Interviewer: This site mixes exposed hydrophobic side chains with small polar groups and an acid, so a binder has to cover greasy surface without stranding hydrogen-bond partners. The target is an anti-sigma factor antagonist from Actinophytocola.

Target sequence: MADALRRRPLLDVGVRPVGDGVALVTVSGEVDIATVPSLRAVLLPQAADHAVRLLVCDLSRVTFFGCSGVTALLDANAALTARGARLRLVAQTHAVLRPLAVTGMLSVLPVSSDVRGTLF

Starting minibinder, 89 residues: SHIFKGMTIPEVVDKVNKRVAEYPELSPKAKKLKDMFDEMNKMRKKLEKMLKEAKGDEEKSKKYRKAIRTNKKNMKIVGDEIYEELEKQ

Here is the predicted structure of the unmutated complex.
């Protein structure tokens, strides 16, 4: 029992195709220096996949998001935009939006469902 | 902030590091602020490298310059907060 609970990942990353060149990556839990390799192992291959024209990264269930996570998103965005594809981040919580704001990444990374940028 | 007025970011980093080094232990809050400061510095360096590599791509360059300006401003703010927190120790 206790051993199984200690092996449960602090970060869960899922990926599925949505159709029409859209892939959805879902992230839940904590993204930090110890867990970010798991995020990168899913995110970066999707960013490099030429069948993917839009990569949606849903961060709505992330409870901690350190600068290593911001770096992973930046690398994914750079890879996608270099080949004319797009990244879209779904982020609404303080846990994700604050690291993006403080590092200056809100001007670089395309965040969706943010009320400040969704109008008109 | 007045503490860092007229300083380049490398000078700000040096000043903060020297000030922190005067304390054998940091309070939990000071430690969190210092960690955030260090991570922002790493991100700034990455952005500056990306800006150099984006030479000729004005759309990317504009975004990176804005991100760098925001990062630098926030580093000075966090630096001020570190000084304030250390003063409580």
């Amino acid at each position: 029992m206790a051993d199984a609970l200690r092996r449960r990942p602090l970060l869960d990353v899922g990926v599925r195709p949505v159709g029409d060149g859209v892939a959805l990556v879902t992230v839940s839990g904590e993204v930090d220096i110890a867990t970010v390799p798991s995020l990168r192992a899913v995110l970066l291959p999707q960013a490099a996949d030429h069948a993917v024209r839009l990569l949606v990264c849903d961060l709505s269930r992330v409870t901690f998001f350190g600068c290593s996570g911001v770096t992973a998103l930046l690398d994914a965005n750079a890879a996608l935009t270099a080949r004319g594809a797009r990244l879209r981040l779904v982020a609404q919580t303080h846990a994700v939006l604050r690291p993006l704001a403080v590092t200056g990444m809100l001007s670089v990374l395309p965040v969706s469902s943010d009320v400040r940028g969704t109008l008109f | 902030s007045h503490i860092f007025k007229g300083m380049t970011i490398p000078e700000v980093v040096d000043k903060v590091n020297k000030r922190v080094a005067e304390y054998p232990e940091l309070s939990p809050k000071a430690k969190k602020l210092k960690d955030m400061f260090d991570e922002m510095n790493k991100m700034r360096k990455k952005l500056e490298k990306m800006l150099k590599e984006a030479k000729g791509d004005e759309e990317k360059s504009k975004k990176y310059r804005k991100a760098i300006r925001t990062n630098k401003k926030n580093m000075k703010i966090v630096g001020d907060e570190i000084y304030e927190e250390l003063e409580k120790q």

How do they meet?

Designer: The binder's second helix lies against target Cys67, Val70, Thr71, Leu74 and Asp75, and also reaches Val102 and Met105. Its third helix follows the target from Val102 to Val108. Every structure and binding effect here is computed, and none is measured.

Interviewer: What does K42Y do in the binder's second helix?

Designer: Predicted binding is about the same. Lys42 has no steady contact, while tyrosine rests against target Thr71. That brings no clear benefit, so the parent sequence, our best so far, stays.

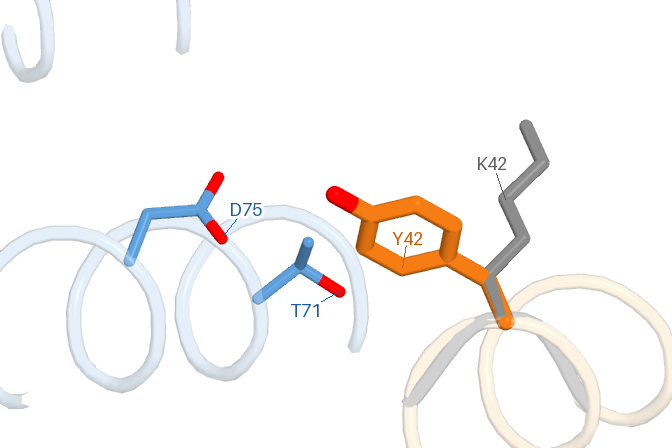
K42Y near target Thr71 and Asp75, with the old binder overlaid on the new pose; close-ups show old side chains gray, new ones orange and target residues blue. Here and below, any dashes link polar atoms that lie close in one sampled model; the description keeps to bonds found in a majority of the models.

Interviewer: And E39D, on the same helix?

Designer: Predicted binding is stronger, and the change is kept. Both acids touch target Cys67, but aspartate is one methylene shorter and may fit with less strain. Binder Met43 also trades target Thr71 for Thr103.

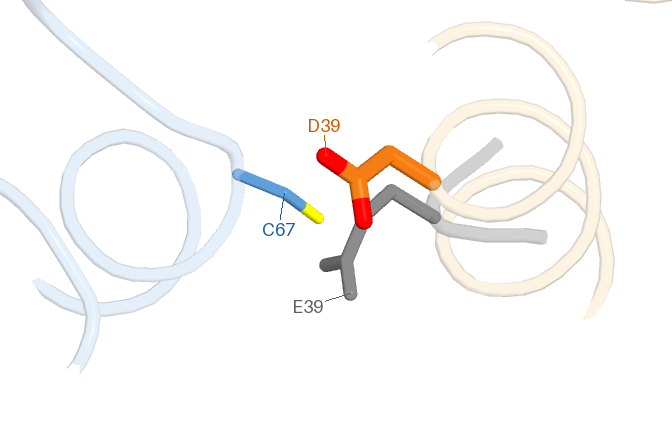
E39D beside target Cys67.

Interviewer: What about M40L next door?

Designer: Predicted binding is essentially unchanged. Leucine keeps methionine's contact with target Val102 and adds Thr103, but binder Met43 and Asn71 lose packing there, perhaps cancelling the gain. Met40 stays.

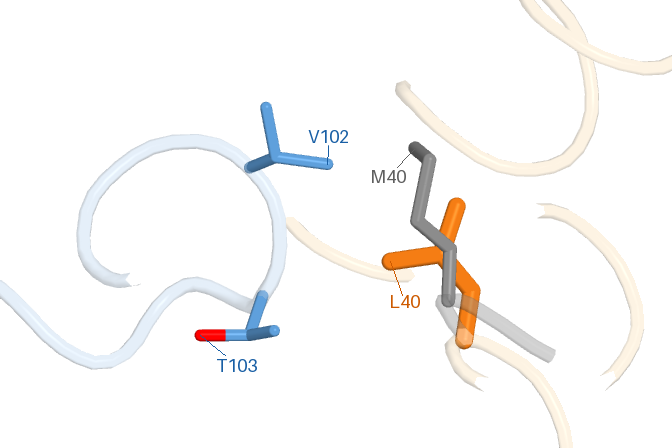
M40L with target Val102 and Thr103.

Interviewer: How does M43F fare?

Designer: This mutant is expected to be a weaker binder. Met43 sits centrally, against target Cys67, Val70, Thr103 and Met105. Phenylalanine keeps these and adds Thr71, but binder Lys63 loses its backbone hydrogen bond to target Ser107. The rigid ring may be too bulky for the helices to settle.

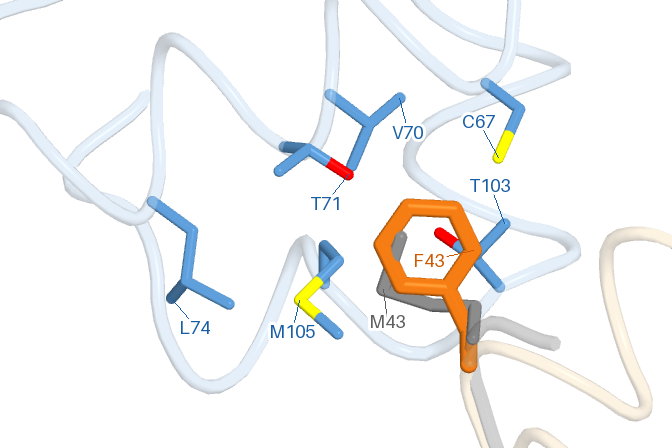
M43F among target Cys67, Val70, Thr71, Leu74, Thr103 and Met105.

Interviewer: Suppose K46H, T70Q and N74F come together?

Designer: Predicted binding is much weaker, with no reliable bound arrangement. In the parent sequence, Lys46 forms a salt bridge with target Asp75, Thr70 touches target Gly104, and Asn74 hydrogen-bonds to the target's Val102 backbone. Histidine is shorter and mostly neutral, and phenylalanine's ring cannot make that bond, but no single change can be blamed.

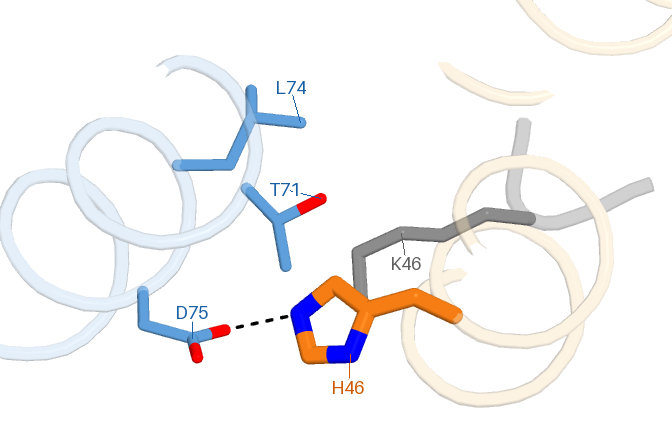
K46H near target Thr71, Leu74 and Asp75.

Interviewer: What happens with M43I?

Designer: We get stronger predicted binding and a new parent sequence. Isoleucine retains target Cys67, Val70 and Thr103 while giving up Met105, so extra contact isn't the explanation. A compact, less flexible hydrophobe may suit this spot better than methionine or phenylalanine.

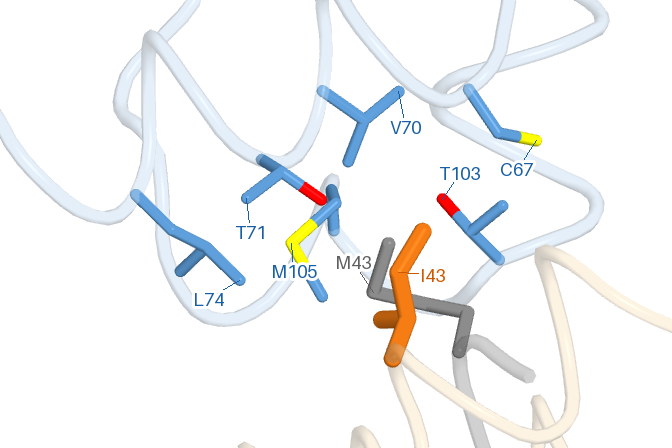
M43I among target Cys67, Val70, Thr71, Leu74, Thr103 and Met105.

Interviewer: And K42Y on this background?

Designer: Now it is expected to give a stronger binder, and it is carried forward. Where lysine had no steady partner, tyrosine lies against target Thr71 and Asp75 and hydrogen-bonds to the latter. Binder Asp39 also gains a hydrogen bond to the target's Ser68 backbone. The two earlier changes plausibly let the helix sit where tyrosine can reach the acid.

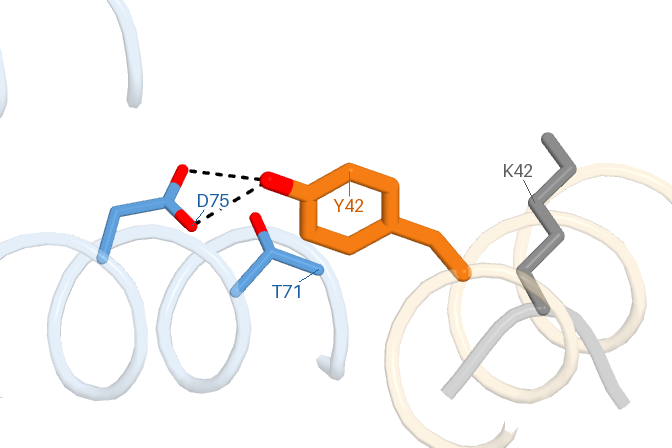
K42Y with target Thr71 and Asp75.

Interviewer: What does D39N do?

Designer: It makes predicted binding weaker. Asparagine still touches target Cys67 and Thr71 but loses Ser68, including the hydrogen bond. The shapes are similar, which suggests that the charged carboxylate is the better partner for that backbone.

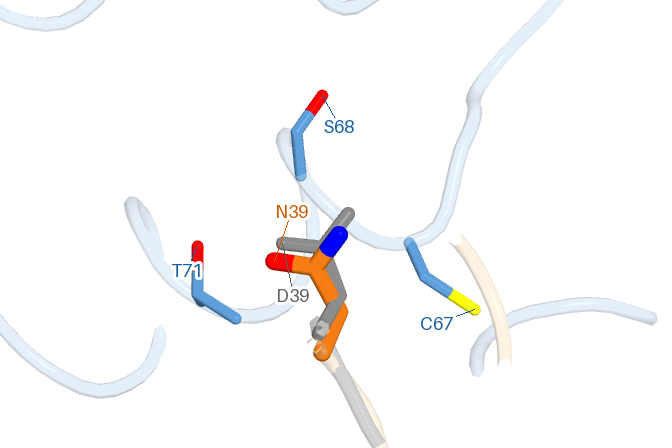
D39N beside target Cys67, Ser68 and Thr71.

Interviewer: How about K63E, on the third helix?

Designer: A weaker binder is expected. Either residue bonds through its backbone to target Ser107, although binder Tyr42 loses some packing against target Asp75. The charge reversal might matter, but the local contacts don't explain the result.

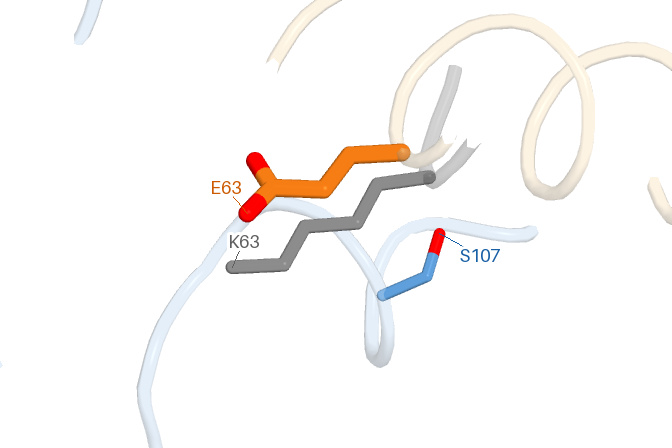
K63E near target Ser107.

Interviewer: And N71P?

Designer: Predicted binding is weaker. Asn71 touches target Thr103 and hydrogen-bonds to its backbone, whereas proline only grazes that stretch. Proline lacks the side-chain amide and tends to distort helices, which could explain why contacts shift on both binder helices.

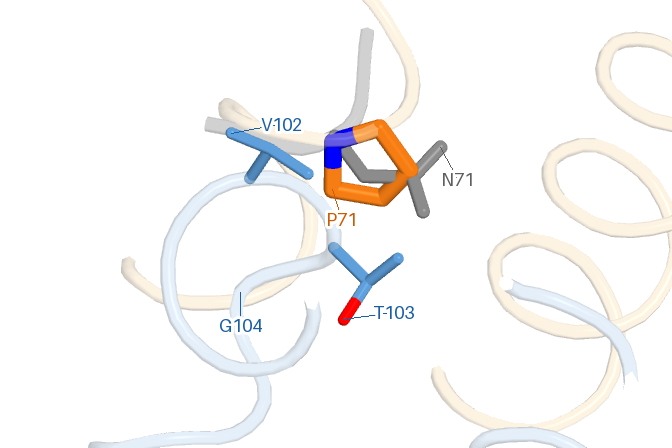
N71P opposite target Val102, Thr103 and Gly104.

Interviewer: What comes of combining D39S, Y42F and I43E?

Designer: This mutant is expected to be a far weaker binder, and no dependable complex emerges. It removes the carboxylate that meets target Ser68 and the hydroxyl that meets Asp75. It also puts charge where isoleucine now contacts target Val70, Thr71, Leu74, Thr103 and Met105. Any of these could contribute.

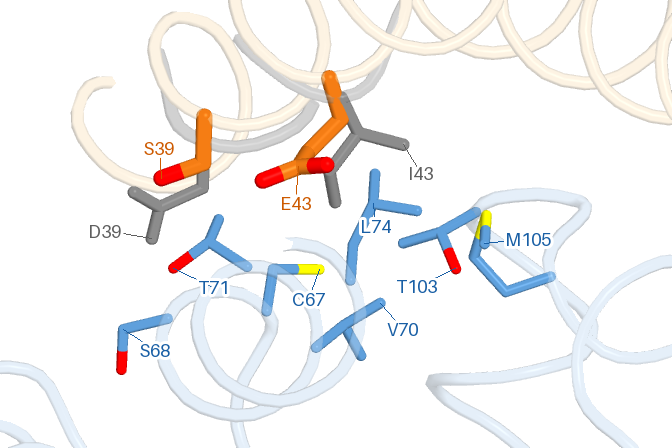
I43E and D39S, overlaid on the earlier pose, with target Cys67, Ser68, Val70, Thr71, Leu74, Thr103 and Met105.

Interviewer: How does M40L behave in the current parent sequence?

Designer: Here predicted binding is weaker. Both side chains touch target Val102 and Thr103, so the contacts offer no explanation. A swap that was neutral earlier can carry a cost once its neighbours change.

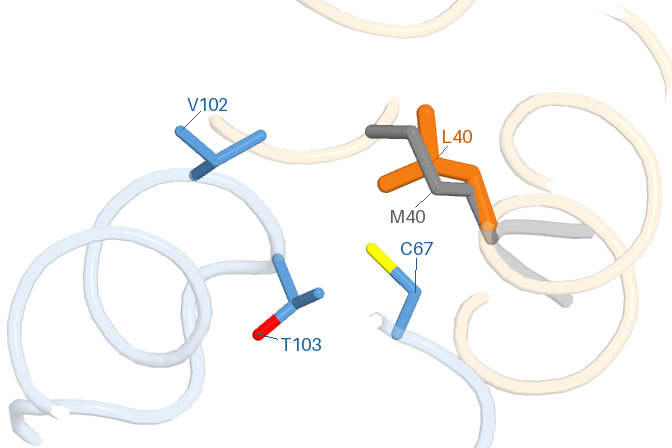
M40L with target Cys67, Val102 and Thr103.

Interviewer: What about K31I?

Designer: Predicted binding hardly moves. This position is on the second helix, but neither residue steadily touches the target. Lys31 stays.

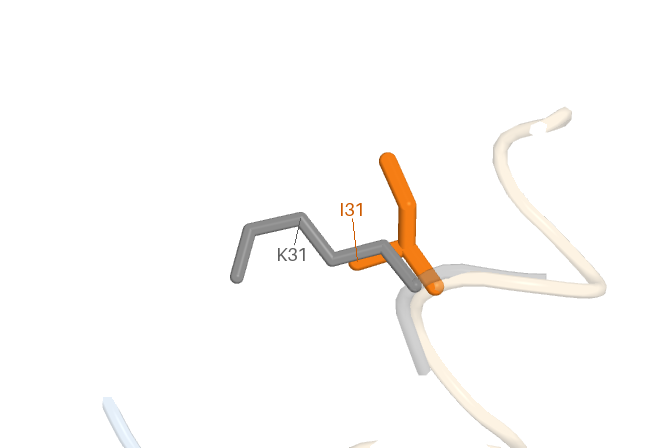
K31I, with no target residue close enough to draw.

Interviewer: And A67Q in the binder?

Designer: The mutant is expected to be a weaker binder. Alanine sits against target Gly104. Glutamine adds Met105, Val108 and a hydrogen bond to the Thr103 backbone, yet binder Asp39 loses its hold on target Ser68. The larger side chain seems to shift the binder, gaining locally at the expense of the other helix.

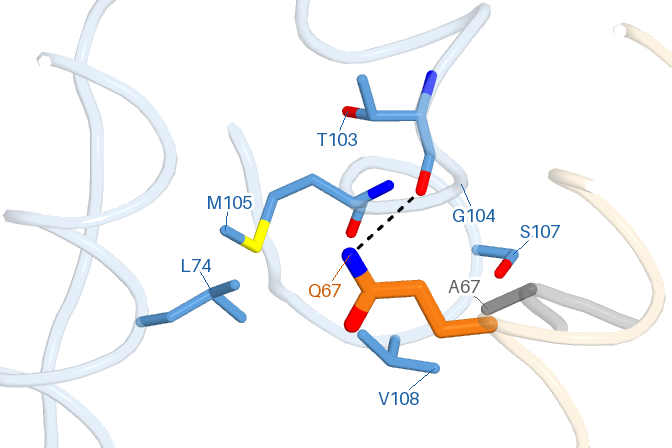
A67Q among target Leu74, Thr103, Gly104, Met105, Ser107 and Val108.

Interviewer: What if D39E restores the original acid?

Designer: Weaker binding is predicted. Glutamate keeps only target Cys67, losing Ser68 and Thr71, and binder Tyr42 loses its hydrogen bond to target Asp75. Together with the asparagine result, this suggests that both length and charge matter.

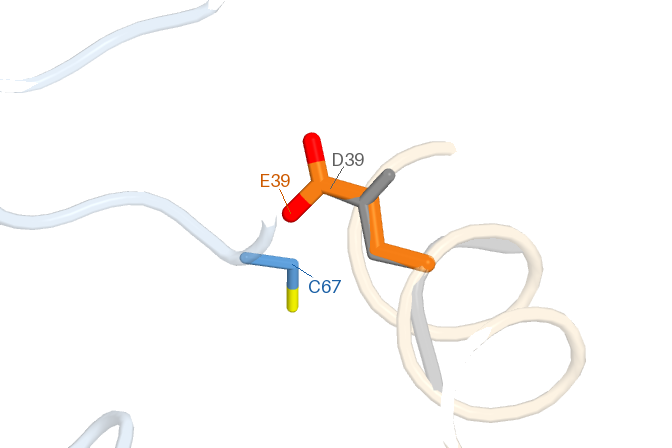
D39E beside target Cys67, with the old binder overlaid on the new pose.

Interviewer: How do K46V, L47W and T70L fare together?

Designer: Predicted binding is weaker. Valine gives up the salt bridge to target Asp75, and Leu70 loses target Gly104. Tryptophan extends leucine's Met105 contact to target Leu74, Gly104, Val108 and the Thr103 backbone. As with A67Q, binder Asp39 leaves target Ser68, so added bulk may be displacing the binder, though the three effects can't be separated.

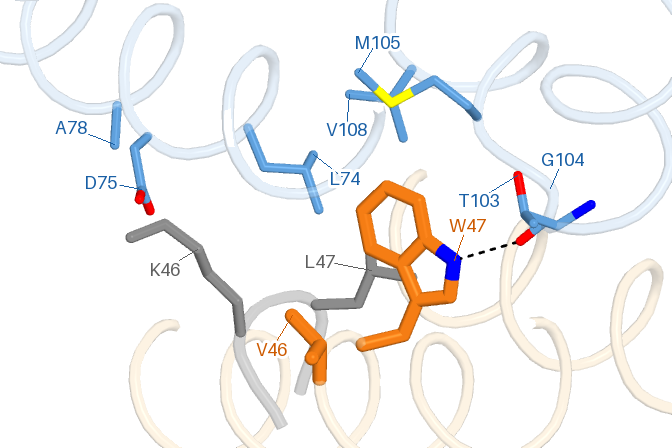
L47W and K46V with target Leu74, Asp75, Ala78, Thr103, Gly104, Met105 and Val108.

Interviewer: And D35N, T70I and G79A?

Designer: That mutant is expected to be a stronger binder and becomes the parent sequence. Position 35 still only brushes target Ile33, position 70 still rests on target Gly104, and position 79 has no steady contact. Isoleucine may cover the glycine better, and alanine may stabilize the third helix, but the contacts don't reveal which change helps.

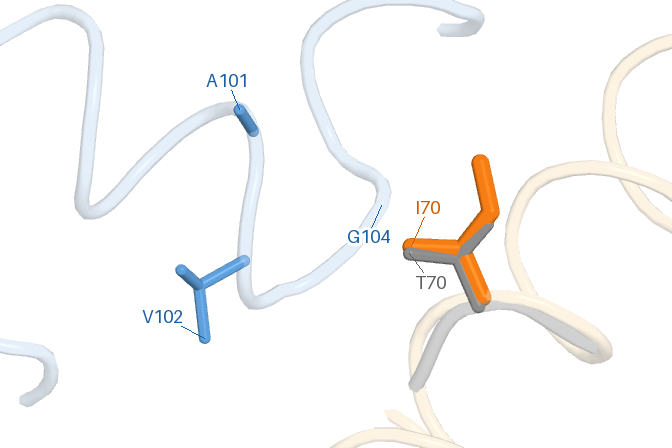
T70I near target Ala101, Val102 and Gly104.

Interviewer: What about M36I, L47M and K63S?

Designer: Predicted binding is far weaker. Ile36 loses methionine's contact with target Cys67, Met47 keeps target Met105, and position 63 remains marginal. Binder Asp39 also loses target Ser68 and Thr71. Met36 may help seat that end of the helix, though it isn't changed alone.

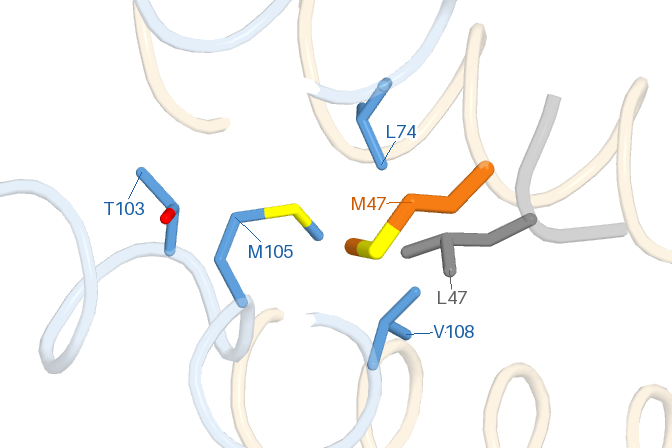
L47M among target Leu74, Thr103, Met105 and Val108.

Interviewer: And D39L with M50Q and A67L?

Designer: A much weaker binder is expected, with no trustworthy placement on the target. Leu39 cannot make aspartate's bond to target Ser68, Gln50 puts a polar group where methionine meets target Leu74, and Leu67 may crowd target Gly104. Their separate costs are unknown.

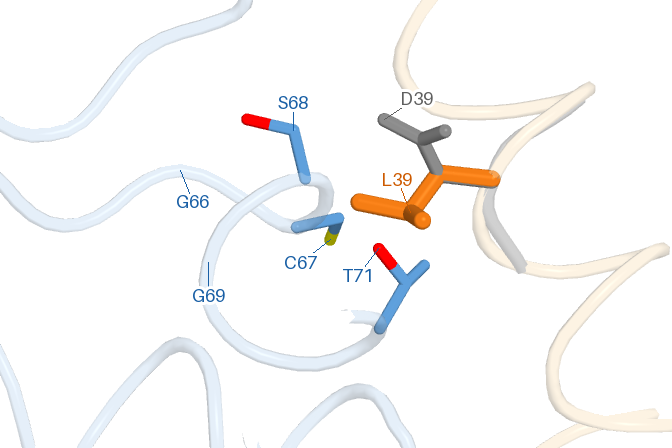
D39L, overlaid on the earlier pose, with target Gly66, Cys67, Ser68, Gly69 and Thr71.

Interviewer: Which design comes out best overall?

Designer: The one carrying D35N, E39D, K42Y, M43I, T70I and G79A. Its predicted binding is far stronger than the starting design's, and its interface is modelled with confidence.

Final sequence: SHIFKGMTIPEVVDKVNKRVAEYPELSPKAKKLKNMFDDMNYIRKKLEKMLKEAKGDEEKSKKYRKAIRINKKNMKIVADEIYEELEKQ

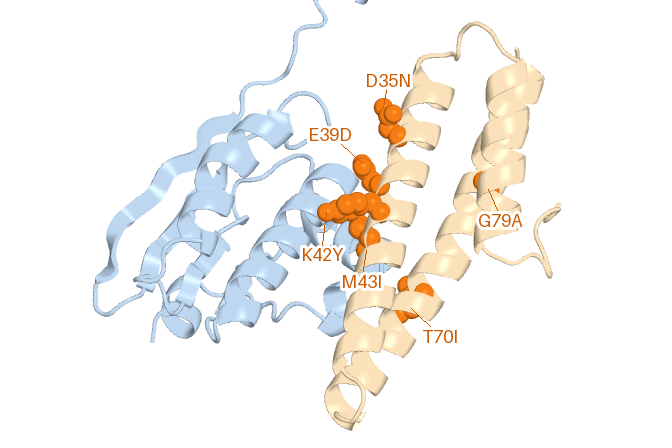
The final complex, with the target pale blue, the binder pale orange and side chains that differ from the start as orange spheres.

Interviewer: So what does this target want from a binder?

Designer: The predictions favor a compact hydrophobic centre with precisely placed polar partners. On the binder's second helix, Ile43 meets target Val70, Leu74 and Met105, flanked by binder Met36, Met40, Leu47 and Met50. Position 39 prefers a short acid, aspartate, for the target's Ser68 backbone. Tyr42 and Lys46 share target Asp75, with tyrosine helping only once Asp39 and Ile43 are present.

On the third helix, they favor a small Ala67 against target Gly104, which Ile70 also covers. Binder Asn71 and Asn74 supply amides for the target's Thr103 and Val102 backbones.

They argue against a ring at binder position 43, leucine at 40, glutamate at 63, proline at 71, and added bulk that pulls Asp39 away from target Ser68. On this surface, an extra contact seems useful only when the existing fit survives.